Antibody variants against a Methanomicrobia Roadblock/LAMTOR2 protein

The target is a Roadblock/LAMTOR2 domain-containing protein from Methanomicrobia: MSEKECNLSLDELLKFDGVMAAGIFSPDGKLVEYKSKTEMPKVMAVMTAKFCGAVNMMFDALASAYTELYKMNWVPQNNWMYSGGDWIVMISGTRGVFVEKSKADIEKILKGLGMC

The starting antibody Fv, with its heavy chain (HC) and light chain (LC) each numbered sequentially: VH: QVQLVESGGGVVRPGRSLRLSCAASGFYFFERGMNWVRQAPGKGLEWVAYIGYSGFLKYYRDSVKGRFTISRDDSKNTLYLQMNSLRTEDTAVYYCARVKNVRSSIFSVFEVMDVWGLGTTVTVSS VL: DIVMTQSPLSLSVTPGEPASISCRSSQSVQTPGGNNLLDWYLQKPGHSPQLLIYLASNRFYGVPDRFSGSGSGTEYTLKISRVEAEDVGVYYCMQTLQASLTFGQGTKLEIK

Predicted complex (target, then binder):
């Protein structure tokens, strides 16, 4: 299979083991679309999108500082995860998933989050 | 259906300004960084400017710093290049190009240009 | 700026024969992690550029397997195992290690 399976649909992301919810948000933290295997309140998805946008903006600032001060070519990748309890929030760019830690294949999920 | 269409080129005298536009369709524009790349008549490709997906990161080739400004309006799915103080050396076809992430490993992600527009011609002459 | 130097600048190939294009950088474009930040683009006559190879050796989606890339550090090579008529155009290498992204001068490939 081609490495061109980046930007999977939210339905396709939900097929990975451990992925319970998937979403797309704008750079300013607005929820664009989300889907969940479980009943996830919209207000939770909206709040999560705002948080993810803010974190990405901080990483953009870091990339700018390294590029300007140290002549590094730090184009933003905005790949990060936050682990809390039995759950992980995993972000790549403007897409993210909420995953159950014990079931997750991290490499597979990262590839699906928009890595082409 | 992914499409990039540049516009705003023309013939101008040195010292004048032009604004190029690149209209994007068929994808979530706000998810993708963008580049401007130019090609002088009969010459090779030359990178001009980059803007990140959020609009925060902007980089320019040295010869255009202070004269050119890259910007984006995600509500209009449009990329811009404001070109001030134009010089004859800026004469070229200008392409916009969409950024795509590619991966060498789990955590090693890099950027390429996967979709290019057809270009718009800028001619700077006296 | 990192200067990218291609050779040859022009290449005339009989259909079915191999072609090889070199790209040399004025300094290493390899990251500490061993990634070679060198891409190859093709511009067919009358068309916009298209991506062929990324990270020195990876074929982009839809690129025929007769195209291959290799190299590391400062020396990179694009090979076409059997040139076809559709392969005519100008080939460019490009480095992405430093923010002033730079292309080579281009190599024009023609059919004899």

Every statement about binding here comes from a prediction of the interface, with structures and outcomes alike computed rather than measured.

What happens on changing HC Asn101 to Thr, in CDR-H3?

Result: Predicted binding is about the same. Asn only grazes target Gly114 and Cys116, and Thr does likewise while also brushing target Gln77. Neither small polar side chain engages firmly, and the starting design remains the best so far.

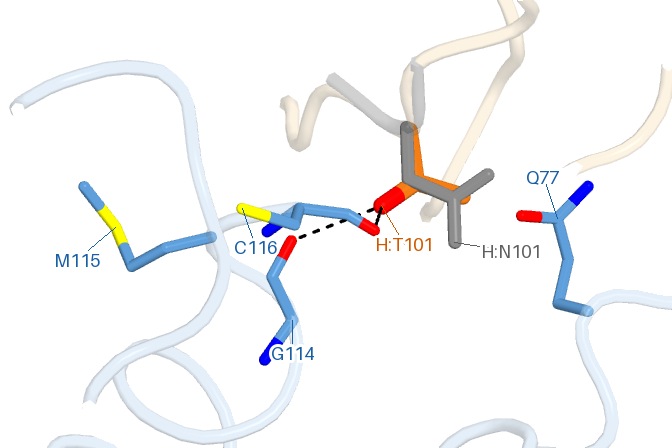
HC Asn101 to Thr, with the old side chain in gray, the new one in orange, and target Gln77, Gly114, Met115 and Cys116 in blue. Here and below, any dashes link polar atoms that lie close in one sampled model; the text goes by what most predictions agree on, which may be fewer bonds.

How does LC Leu97 to Tyr, in CDR-L3, fare?

Result: The variant is predicted to bind better. Leu hardly reaches target Asn73, whereas Tyr lies against target Met72 and its backbone hydrogen-bonds to that of Asn73. Aromatic rings pair well with methionine, which may help seat the two loops together. That apparently outweighs the hydrogen bonds lost between HC Tyr59 and target Thr67, and between the LC Thr96 backbone and target Asn73. The substitution is carried forward.

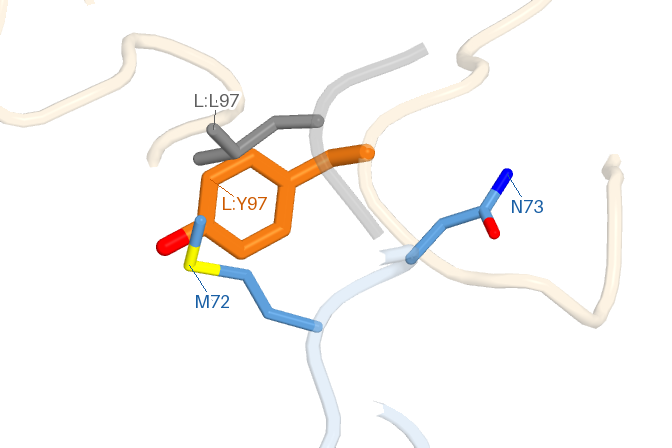
LC Leu97 to Tyr, beside target Met72 and Asn73.

What does HC Phe30 to Tyr do in CDR-H1?

Result: The modelled interface deteriorates. Phe nestles among target Ile24, Ser26, Pro27, Val32 and Thr94, but Tyr retains only Pro27. Nearby, HC Tyr28 loses its hold on target Ile24 and Glu33, and HC Glu31 loses its hydrogen bond to target Thr94. The added hydroxyl probably fits this largely nonpolar patch poorly, so Phe stays.

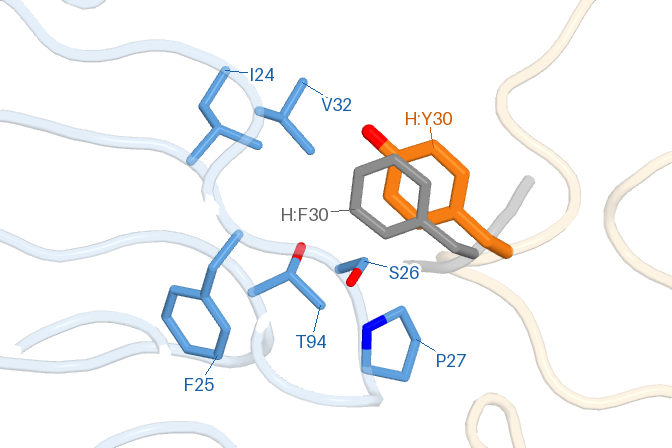
HC Phe30 to Tyr, with target Ile24, Ser26, Pro27, Val32 and Thr94.

What about HC Phe56 to Asn, in CDR-H2?

Result: There is little predicted change. Phe rests on a target helix at Met57, Asp60 and Ala61. Asn contacts only Asp60, but adds a hydrogen bond to it. Polar bonding may offset the lost packing, although contacts also come and go elsewhere. The best design so far keeps Phe.

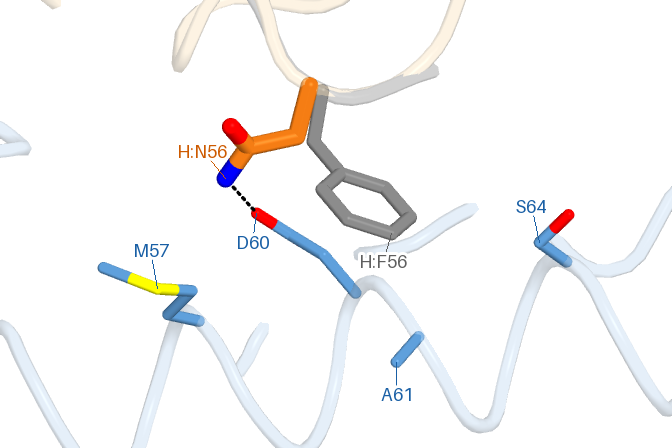
HC Phe56 to Asn, alongside target Met57, Asp60, Ala61 and Ser64.

Does HC Tyr53 to Asn, in the same loop, make a difference?

Result: The variant is predicted to bind about as well. Tyr sits against target Pro27 and Thr94 and hydrogen-bonds to target Asn78, while the shorter Asn only skims Pro27 and Thr94. HC Glu31 gains packing with target Arg95, but the contacts do not clearly explain why losing the ring costs so little. Tyr is retained.

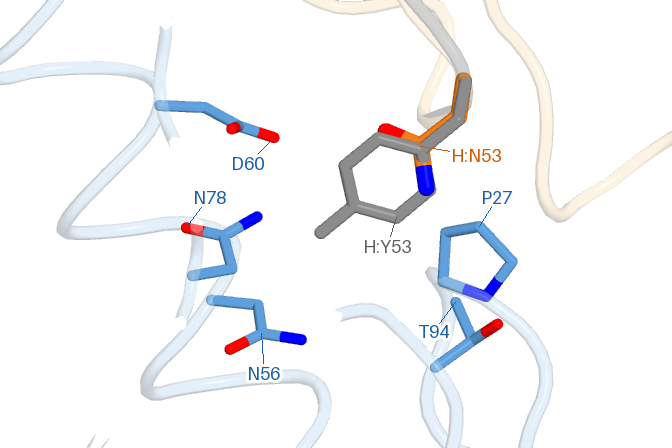
HC Tyr53 to Asn, with target Pro27, Asn78 and Thr94.

What follows from LC Tyr61 to Leu, in CDR-L2?

Result: The modelled interface is essentially unchanged. Either side chain makes only glancing contact with target Glu3, suggesting that the position is too peripheral to matter much. The substitution is set aside.

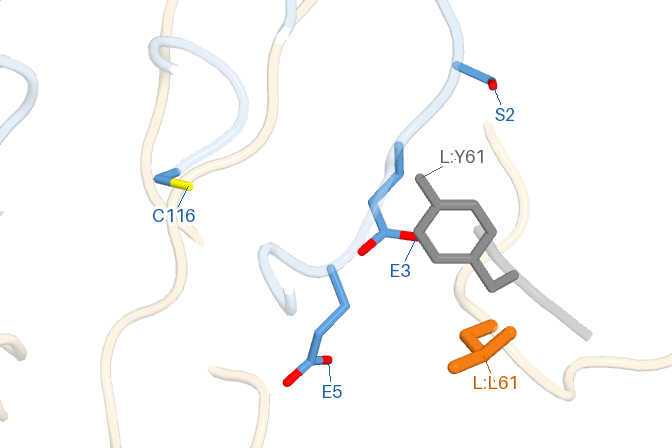
LC Tyr61 to Leu, with target Ser2, Glu3, Glu5 and Cys116.

How does HC Leu57 to Arg, in CDR-H2, compare?

Result: Predicted binding is stronger. Leu touches target Ser64 and Pro76. Arg gives up Ser64, stays against Pro76 and hydrogen-bonds to target Asn73. Its long carbon stem can preserve packing while its tip reaches a polar partner, which plausibly accounts for the gain. Arg joins LC Tyr97 in the best design so far.

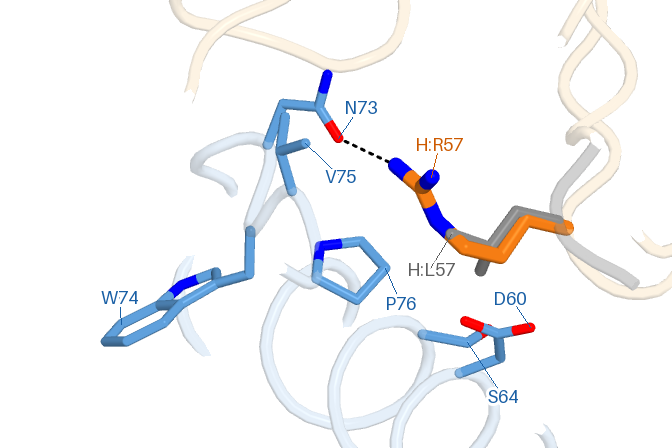
HC Leu57 to Arg, with target Ser64, Asn73, Trp74 and Pro76.

With HC Arg57 in place, what does HC Tyr53 to Asn do?

Result: Predicted binding again holds about level. The hydrogen bond to target Asn78 goes, and close contact with target Pro27 and Thr94 fades to a light touch on those residues and Asp60. The ring seems dispensable in both settings, but Asn offers no advantage and is not adopted.

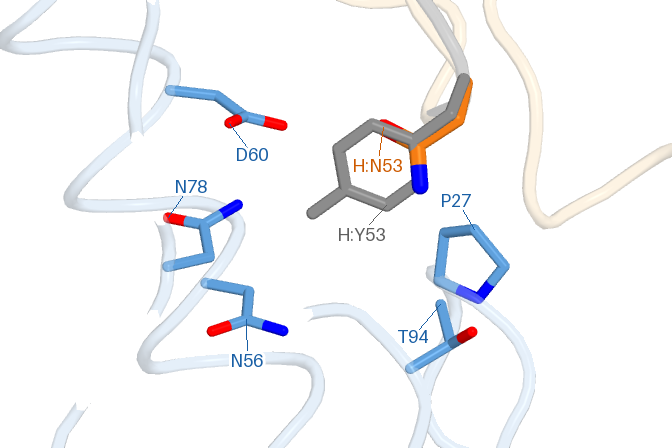
HC Tyr53 to Asn, with target Pro27, Asp60, Asn78 and Thr94.

What comes of HC Arg103 to Tyr, in CDR-H3?

Result: This is a predicted gain. Arg hydrogen-bonds to the backbone of target Gly114 and lies along Met115 and Cys116 at the target's C-terminus. Tyr keeps Met115 and hydrogen-bonds to target Asn78 instead. A rigid ring with a polar tip may suit this mix of methionine and asparagine. Meanwhile HC Tyr53 loses its own bond to Asn78, and HC Glu31 and HC Ser54 lose packing with target Thr94 and Pro27, respectively. Tyr is carried forward.

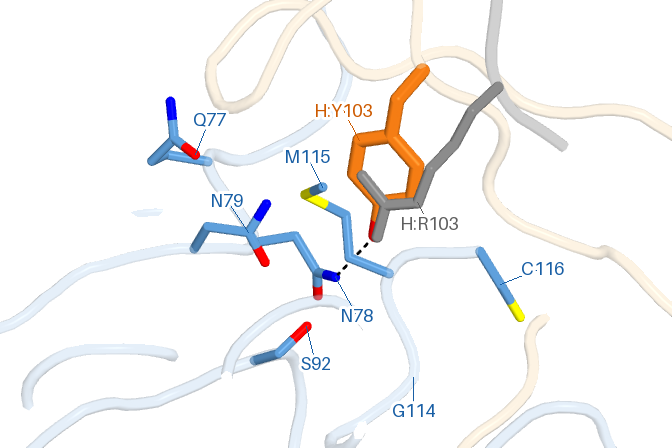
HC Arg103 to Tyr, with target Asn78, Gly114, Met115 and Cys116.

What is the effect of LC Gln98 to Leu, in CDR-L3?

Result: The prediction hardly moves. Gln brushes target Lys71 and Asn73, while Leu settles against Lys71. This extra packing seems to be worth little, and Gln stays.

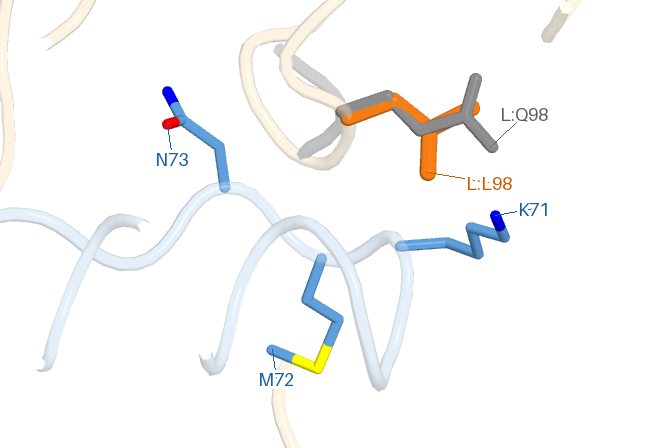
LC Gln98 to Leu, beside target Lys71, Met72 and Asn73.

How does HC Arg32 to Ser, in CDR-H1, turn out?

Result: Predicted binding is much the same. Arg forms a salt bridge with target Glu5, whereas Ser has no consistent contact with the target. HC Phe30 picks up contact with target Phe25, which may compensate, or the salt bridge may simply contribute little. The best design so far keeps Arg.

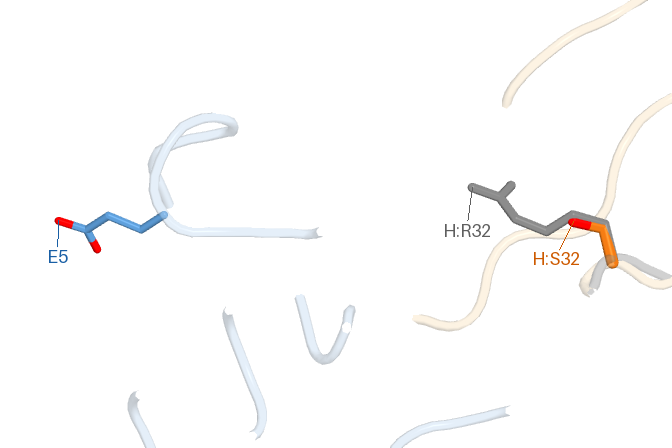
HC Arg32 to Ser, with target Glu5.

What happens with HC Phe30 to Ile?

Result: The variant is predicted to bind more weakly. Ile keeps target Ser26 and Pro27 but loses Ile24 and Val32, probably because its branched side chain cannot span the patch as the ring does. Contacts return between HC Glu31 and target Thr94, HC Tyr53 and target Asn78, and HC Ser54 and target Pro27, without making up the difference. Phe remains.

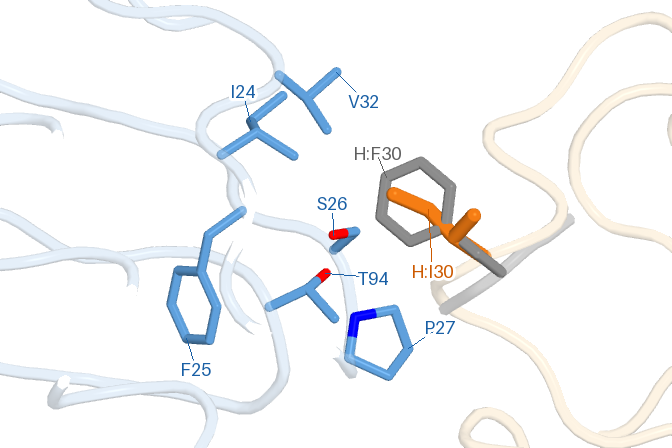
HC Phe30 to Ile, with target Ile24, Ser26, Pro27 and Val32.

What about HC Ser54 to Asn, in CDR-H2?

Result: This is a predicted loss. Both residues hydrogen-bond to target Asp60, and Asn also leans on target Pro27. HC Glu31, Tyr53 and Val109 gain contacts, while HC Phe56 loses target Ser64. The contacts do not readily explain the outcome, though the larger side chain may be harder to accommodate beside the helix. Ser is kept.

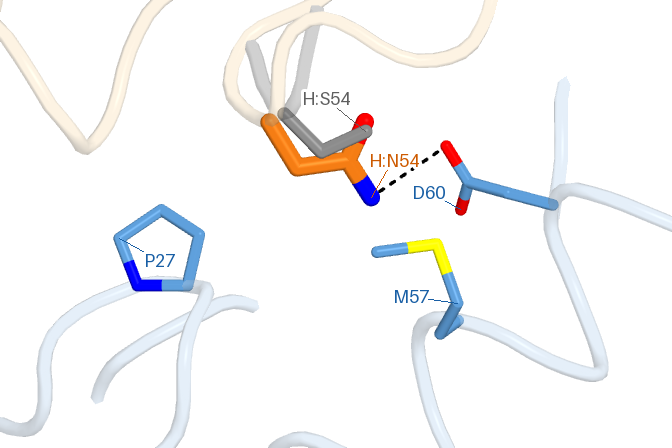
HC Ser54 to Asn, with target Pro27, Met57 and Asp60.

How does HC Arg57 to Lys fare?

Result: Predicted binding is weaker. Like Arg, Lys touches target Pro76 and hydrogen-bonds to target Asn73 and the Trp74 backbone. It adds contacts with target Ser64 and Thr67, and others appear elsewhere, including a salt bridge from LC Asp1 to target Lys71. However, LC Tyr97 loses both its packing against target Met72 and its backbone bond to Asn73. The cost may therefore lie in the neighboring chain. Arg stays.

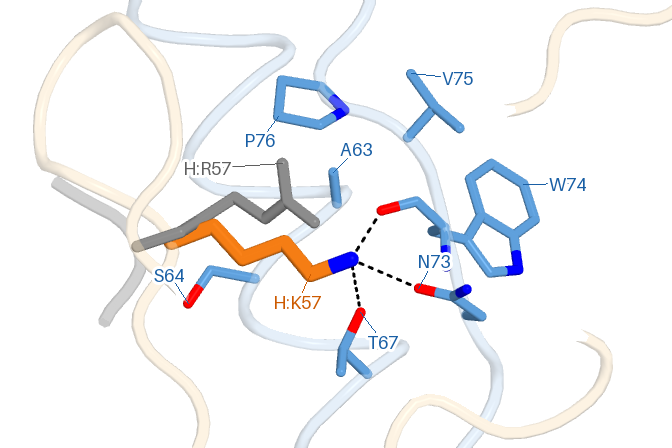
HC Arg57 to Lys, with target Ser64, Thr67, Asn73, Trp74 and Pro76.

What does HC Phe30 to Leu do?

Result: The variant is predicted to bind worse. Leu contacts target Ser26, Pro27 and Thr94, and HC Ser54 regains Pro27. Like Tyr and Ile, though, Leu misses target Ile24 and Val32, suggesting that covering these hydrophobic strand residues is what sets Phe apart. Phe is retained.

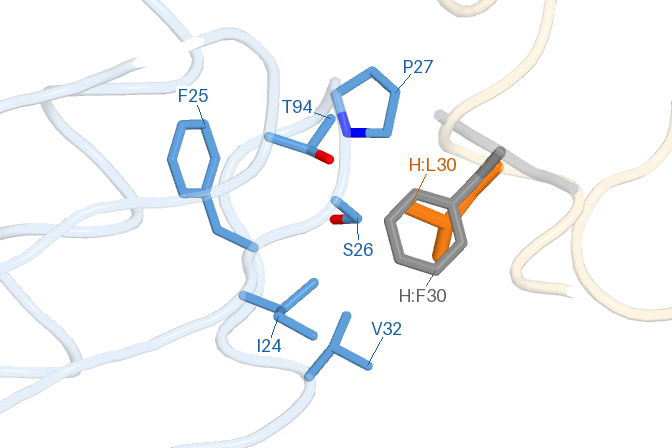
HC Phe30 to Leu, with target Ile24, Ser26, Pro27, Val32 and Thr94.

The best design overall combines LC Leu97 to Tyr, HC Leu57 to Arg and HC Arg103 to Tyr, and is predicted to bind far more tightly than the start. Its sequence is: VH: QVQLVESGGGVVRPGRSLRLSCAASGFYFFERGMNWVRQAPGKGLEWVAYIGYSGFRKYYRDSVKGRFTISRDDSKNTLYLQMNSLRTEDTAVYYCARVKNVYSSIFSVFEVMDVWGLGTTVTVSS VL: DIVMTQSPLSLSVTPGEPASISCRSSQSVQTPGGNNLLDWYLQKPGHSPQLLIYLASNRFYGVPDRFSGSGSGTEYTLKISRVEAEDVGVYYCMQTYQASLTFGQGTKLEIK

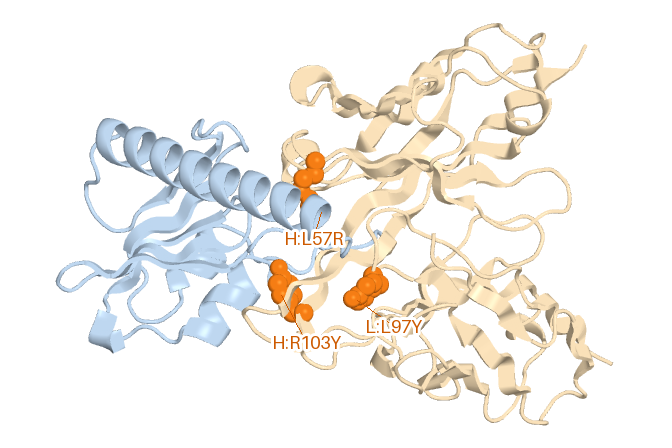
The final complex, with the target in pale blue, the binder in pale orange and the side chains that differ from the start as orange spheres.

Against this target, the predictions favor a plain aromatic ring at HC position 30, where Phe covers target Ile24, Pro27 and Val32, and a small hydrogen-bonding Ser at HC position 54, facing target Asp60. Elsewhere they favor residues that combine packing with hydrogen bonding. LC Tyr97 and HC Arg57 share the target loop from Met72 to Pro76, and HC Tyr103 links target Asn78 and Met115.

HC positions 32, 53, 56 and 101 and LC positions 61 and 98 tolerate the single replacements tried, with no predicted benefit. The changes the predictions advise against look conservative on paper: adding a hydroxyl to HC Phe30 or making it aliphatic, enlarging HC Ser54 to Asn, and exchanging HC Arg57 for Lys. Extra local contacts are not enough, and the favored designs preserve the packing against target Ile24, Val32 and Met72.